The target was an MxaD family protein from Mycobacteriaceae.

Target sequence: MADVSRSRRIAAGPEAIWAVLADFGSLSRWADGVDHSCLLNAEKAGRGVGLARRVQADRDAIVETITVFDAPRHLAYEIEGLPRGFAVTNRWDLRPDRDDTTTVTLTSTVTTHRRLLRSVAERALAALMARRSDALLHSLDRALGGQP

Starting minibinder sequence: SMSKYAAVVVALIQLYALPEKEREKLLKKLKKAAKEAKDTDEFMDAVAKIVEEEGYRLMGFFGVDWSSPEFKERMKKIAKEAMEQLKAL

Predicted structure:
Amino acid sequence: MADVSRSRRIAAGPEAIWAVLADFGSLSRWADGVDHSCLLNAEKAGRGVGLARRVQADRDAIVETITVFDAPRHLAYEIEGLPRGFAVTNRWDLRPDRDDTTTVTLTSTVTTHRRLLRSVAERALAALMARRSDALLHSLDRALGGQP
Amino acid sequence: SMSKYAAVVVALIQLYALPEKEREKLLKKLKKAAKEAKDTDEFMDAVAKIVEEEGYRLMGFFGVDWSSPEFKERMKKIAKEAMEQLKAL
């Protein structure tokens, strides 16, 4: 198992940030590098756990399914297809700071069942996830930066 | 053309994503590259050539800027550890 965390201080309250993250089907509206996103089970919109989205970048697609929905602090989901052979999860944690800012932490957890080069392979994918997490945090900050 | 830093990650991922026969072939190539390389940079260059020849690619979700010194340092450390483990096989 390999965990990697990236953090960014965003000049918004946790409720405003949560509203962006929790609008689960709308990822492509704010996340750079996402070409399309939509809910797979819209009848569960607003219920949290079990809500799933399809996310597309270039010619690749993944499915993300919510496993933790603790508004406005904690959002987690499992990622299917990123890539085959790995179990990947993302967890968002929103910690309010002073001065109407929030420290937003995105943690990726990478595991595989194979023992061959396991530690190195998990850490290699975690390094890619860290870069993706920085991009997501930057996009989120831009979506909230300079806004009311 | 893929960065040599990205190529090591791609090769390691393919060891888990490929069907068994293709995985075994890739593993043999990686073990040879690790045994023949004089240092980590030569290993990374050899892996980048394998990735290019096999046509492996990163998924579109990882199209981020690869120029970060922090990322390059992390990838080189991972590549060194991979090279050492492959030599021990």

Every verdict on binding was computed from predicted structures, and nothing was measured.

The first variant carried M59->L in a binder loop, where methionine lay against target residues D60, L82 and P83. Predicted binding held steady relative to the parent sequence, meaning the best design so far, and the mutation was not kept. Leucine reached the same residues, suggesting that either hydrophobic side chain could cover this patch.

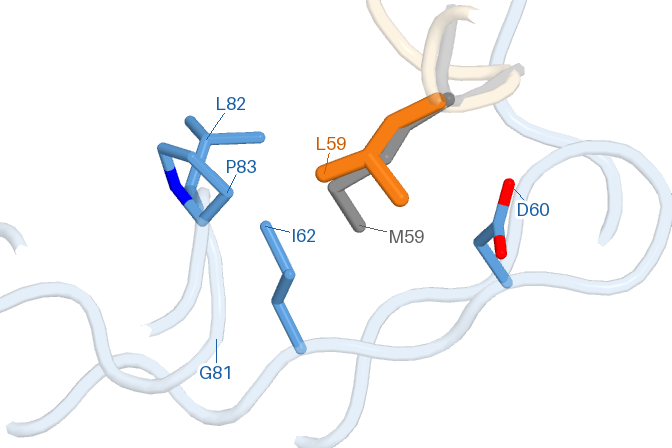
M59->L is shown with the old side chain in gray, the new one in orange, and target D60, I62, G81, L82 and P83 in blue. The close-ups each come from a single predicted structure, whose polar contacts are dashed; a bond that most other predictions lack is treated as absent in the text.

Y16->W enlarged a helix 1 residue that touched target F86, T112, R114 and A121 and hydrogen-bonded to the backbones of L116 and R118. In the modelled complex, this variant bound about as favorably as the parent sequence and was set aside. Tryptophan retained the bond to L116 but lost the bond to R118 and the contact with T112. A larger ring apparently offered no net advantage.

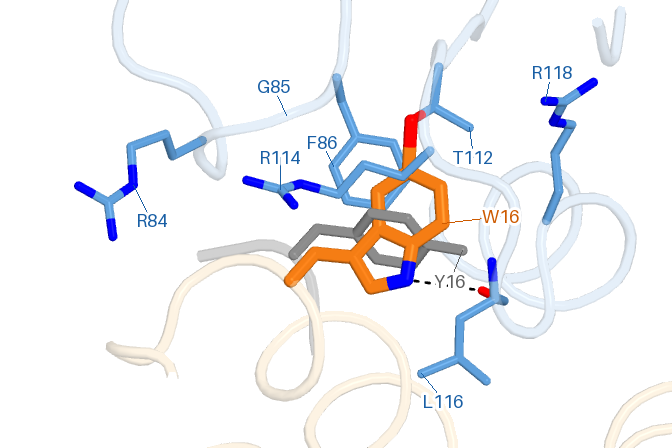
Y16->W is shown among target F86, T112, R114, L116 and R118.

In helix 4 of the binder, E81->L replaced a glutamate that formed a salt bridge with target R123. Computed binding was essentially unaltered, and glutamate stayed. Leucine only grazed target V120 and R123. The bridge may have been worth little, as is common when water competes for both charges.

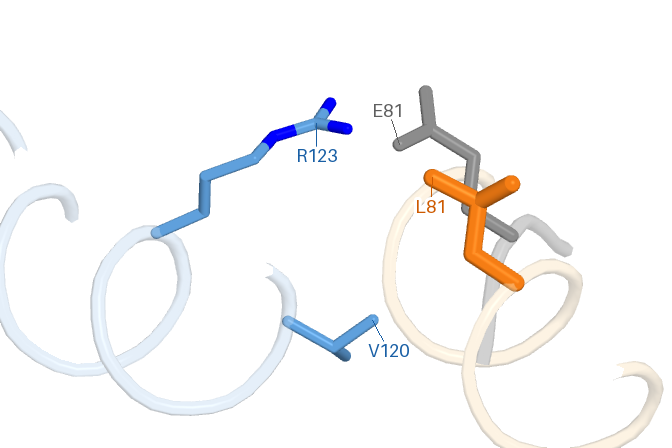
E81->L is shown beside target V120 and R123.

A turn further along that helix, Q85->L changed a glutamine resting on target L117. Predicted binding was largely unaffected, so the mutation was dropped. Leucine touched target V120 as well as L117, a reasonable match of aliphatic groups that perhaps buried too little surface to matter.

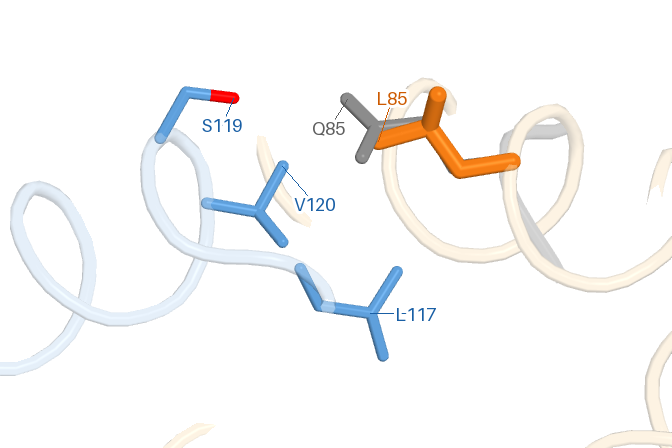
Q85->L is shown near target L117, S119 and V120.

I13->A shortened a helix 1 side chain that contacted target P83 and F86. Modelled engagement of the target persisted much as before, and isoleucine was retained. Alanine reached only P83, while contacts shifted elsewhere: binder V9 gained target L125, for example, and binder M59 lost target L82. Such gains and losses may have balanced.

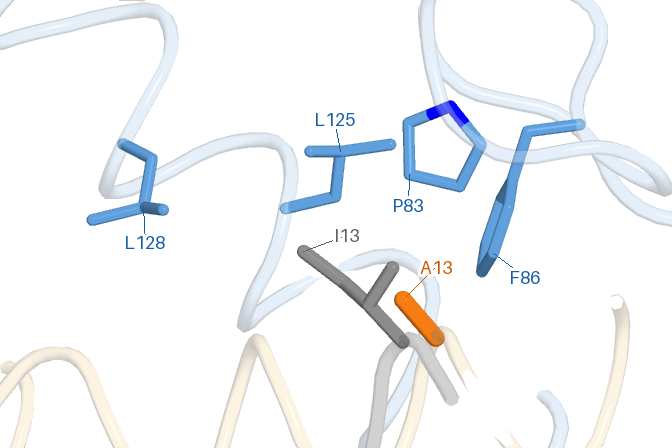
I13->A is shown with target P83, F86, L125 and L128.

E70->L removed the charge from a helix 4 residue paired with target R6 in a salt bridge. The predicted effect was, in a word, neutral, and the parent sequence stood. Leucine found no lasting partner, although binder A17 now met target R84. This ion pair also seemed dispensable.

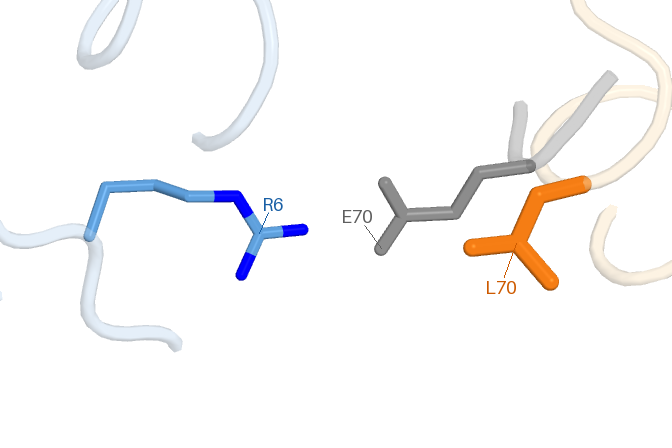
E70->L is shown with target R6.

Q85->M placed a flexible, nonpolar side chain where the binder's glutamine touched target L117. Binding was predicted to stay level with the parent sequence, and methionine was not adopted. Like leucine, it contacted target L117 and V120, which strengthened the inference that extra hydrophobic contact here counted for little.

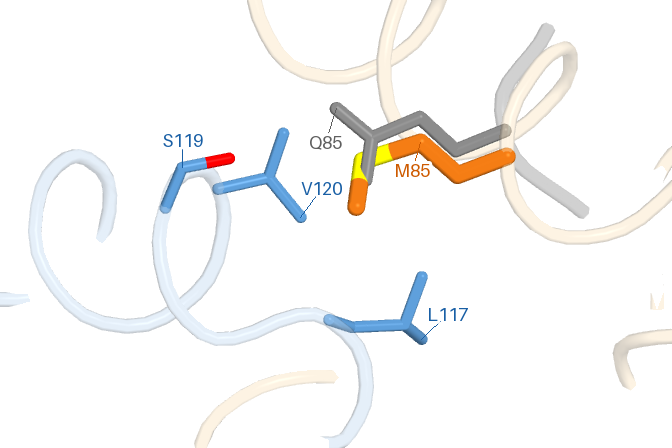
Q85->M is shown near target L117, S119 and V120.

A17->G removed the methyl group from a helix 1 alanine that just brushed target R84. In the computed complex, the variant bound about as well as the parent sequence and went no further. Glycine remained marginal to R84, while binder L12 and Y16 gained interactions with target L117. Glycine's low helix propensity could have offset any benefit.

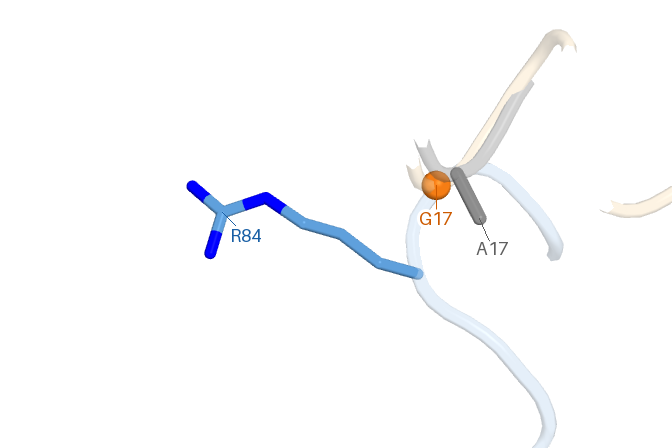
A17->G is shown beside target R84.

D65->N neutralized a binder loop residue whose backbone hydrogen-bonded to target R131. The calculation returned much the same binding, and aspartate was kept. Asparagine made only glancing contact with R131, so neither the charge nor that hydrogen bond appeared essential.

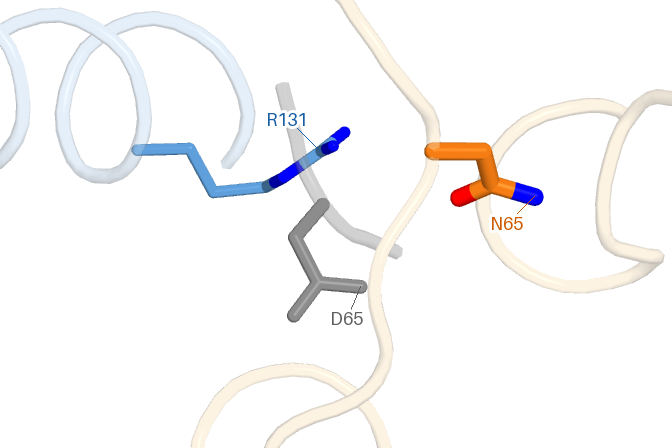
D65->N is shown beside target R131.

Y16->V put a small, branched side chain in place of the helix 1 tyrosine, which touched target F86, T112, R114 and A121 and bonded to the backbones of L116 and R118. With this mutation, predicted binding was better, and the variant became the parent sequence. Valine gave up those bonds but nestled against target G85, F86, T112 and R114, and its own backbone hydrogen-bonded to R114. Binder L12, I13 and A17 also gained contacts with target A124, L125 and R84, respectively. Removing the bulky ring probably let the helix settle more closely against the target.

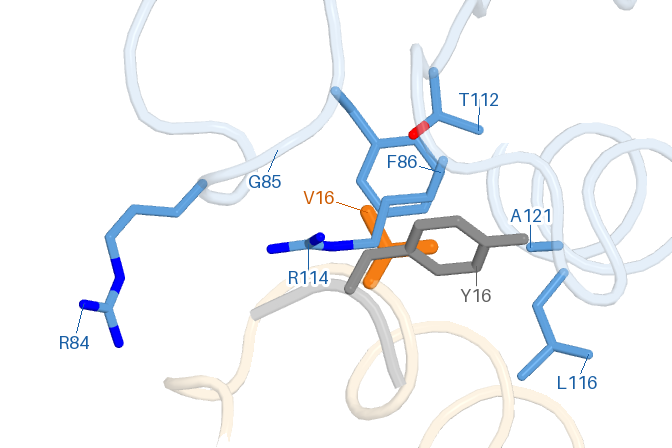
Y16->V is shown among target G85, F86, T112, R114, L116 and A121.

With V16 in place, R23->D reversed the charge of a helix 2 arginine lying against the likewise positive target R114. Predicted engagement remained about the same, and the mutation was not carried forward. Aspartate formed a salt bridge with R114, while binder A17 gained target P83 and binder V16 lost target T112. Solvent may have screened the charges enough to blunt both repulsion and attraction.

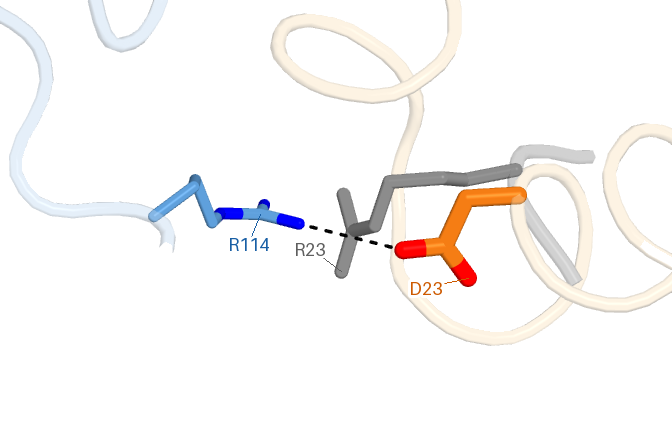
R23->D is shown with target R114.

V16->Q introduced a longer, polar side chain where the binder's valine contacted target G85, F86, T112 and R114. The prediction was best summed up as neutral, so valine remained. Glutamine touched target F86, T112 and A121, hydrogen-bonded to T112 and the L116 backbone, and preserved the bond from its own backbone to R114. Valine and glutamine shared that last bond and both aromatic residues lacked it, suggesting that backbone approach mattered more than side-chain polarity.

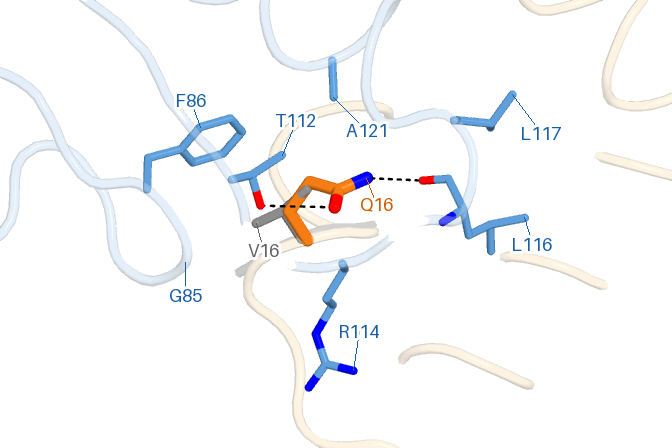
V16->Q is shown among target F86, T112, R114, L116 and A121.

L18->Q altered a binder loop leucine that scarcely reached target R114. Modelled binding held at about the level of the parent sequence, which was retained. Glutamine was similarly peripheral, probably leaving its amide little opportunity to contribute.

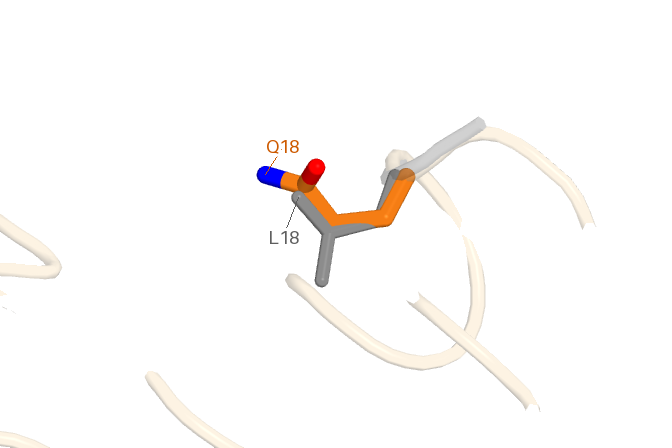
L18->Q is shown with no target residue close enough to draw.

M83->W added bulk at a helix 4 position with no consistent target contact. In the model, this variant bound about as favorably as the parent sequence and was left behind. Tryptophan also made no stable contact, and binder A17 lost its contact with target R84. Position 83 appeared to lie outside the interface.

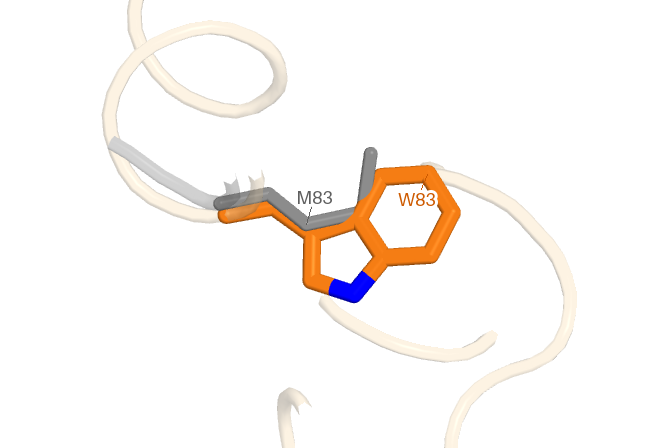
M83->W is shown without target residues, as none lay near enough.

M59->S substituted a small, polar residue for the loop methionine covering target D60, L82 and P83. Computed affinity was about the same, and methionine stayed. Serine merely skimmed D60 and L82, implying that hydrophobic coverage from this position was not required.

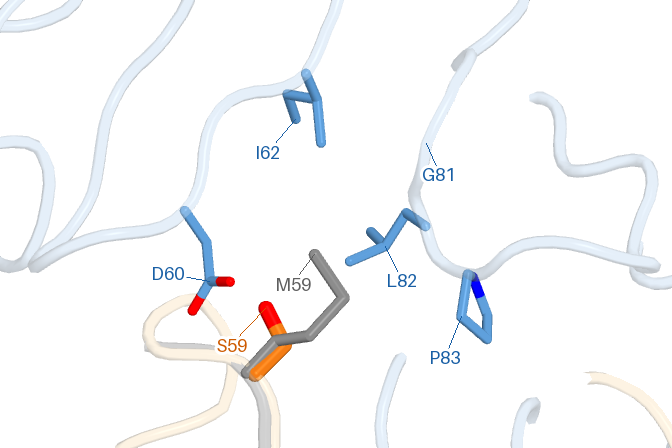
M59->S is shown near target D60, L82 and P83.

M59->P exchanged the same methionine, with its contacts to target D60, L82 and P83, for a residue that constrains the backbone. Binding was predicted to be essentially unaffected, and proline was not kept. Only a faint contact with D60 survived. The tolerance of leucine, serine and proline suggested that the loop's hold depended on other residues.

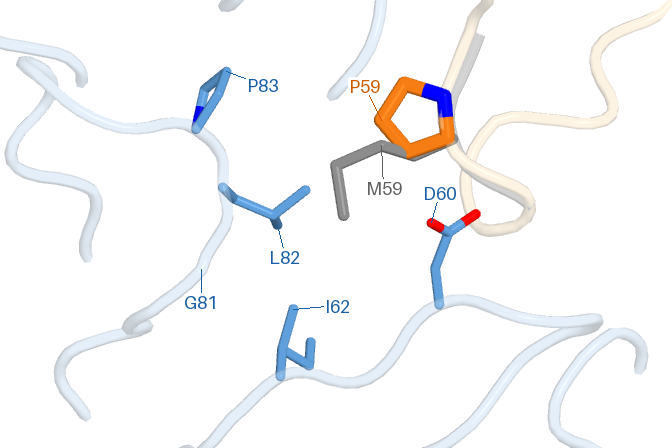
M59->P is shown near target D60, L82 and P83.

Next door in the loop, G60->F added a ring to a glycine whose backbone hydrogen-bonded to target D60. Engagement of the target persisted nearly unchanged in the prediction, and glycine was retained. Phenylalanine preserved the bond and leaned on target D60 and I62. Other contacts shifted both ways, with binder F61 losing target V55 and Q56, so the new ring may have gained its place at its neighbor's expense.

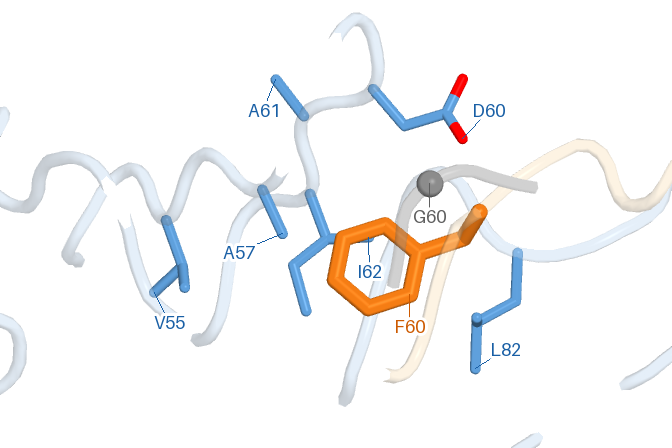
G60->F is shown with the old binder overlaid on the new pose, near target V55, A57, D60, I62 and L82.

F71->Y added a hydroxyl to a helix 4 ring that rested on target A127 and R131. The computed verdict was neutral, and phenylalanine remained. Tyrosine contacted R131 alone, and binder A17 lost target R84. The hydroxyl apparently supplied no useful new interaction.

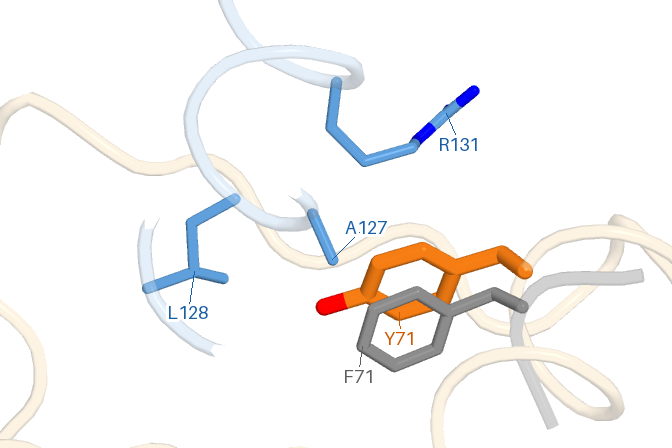
F71->Y is shown with target A127, L128 and R131.

W66->L replaced a binder loop tryptophan that lay against target L128. Predicted binding improved over the parent sequence, and the mutation was kept. Leucine maintained the L128 contact and also reached target R131, while binder M75 gained target A124 and binder A17 lost target R84. The smaller aliphatic side chain plausibly fitted better between L128 and the nonpolar stem of R131, allowing helix 4 to approach the target helix.

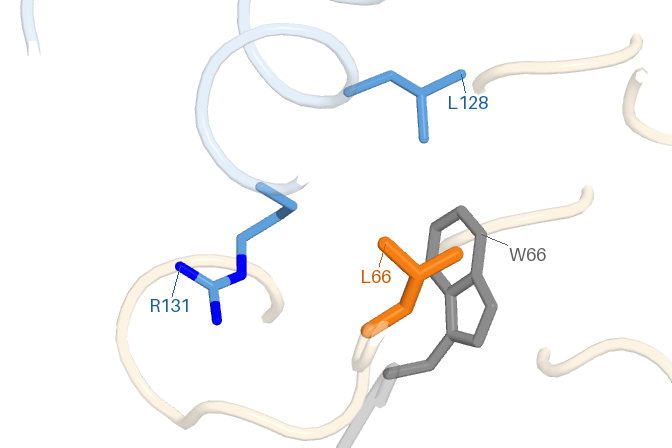
W66->L is shown beside target L128 and R131.

The best design combined Y16->V and W66->L and was predicted to bind far better than the starting sequence, with a confidently modelled interface.

Final minibinder sequence: SMSKYAAVVVALIQLVALPEKEREKLLKKLKKAAKEAKDTDEFMDAVAKIVEEEGYRLMGFFGVDLSSPEFKERMKKIAKEAMEQLKAL

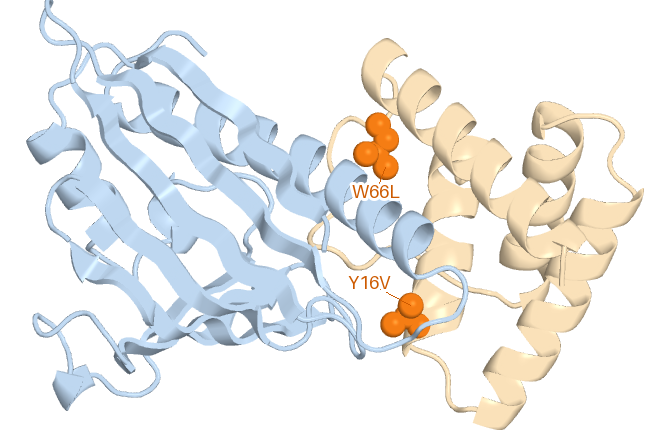
The final complex is shown with the target in pale blue, the binder in pale orange, and side chains that differ from the start as orange spheres.

The predictions favored a largely hydrophobic binder surface along the target helix from V120 to R132, supplied by binder V9, L12, L58, F62, L66, F71, M75 and I78. Binder I13 and V16 met the target loop around F86, while the ring of binder F61 lay against target V55 to A57, D60 to I62, and L82. Many of these positions were never mutated, so their preference for nonpolar side chains was inferred from contacts alone.

The clearest predicted preferences were for valine or glutamine at binder position 16, with the backbone bonded to target R114, and for leucine at position 66, against target L128 and R131. The residues to avoid were the large aromatics: tyrosine or tryptophan at 16 and tryptophan at 66. Making or breaking single salt bridges at binder positions 23, 70 and 81, varying position 59, or adding nonpolar contact at 60 and 85 left predicted binding about the same. In these models, the target seemed to reward close fit more than added bulk or charge pairing.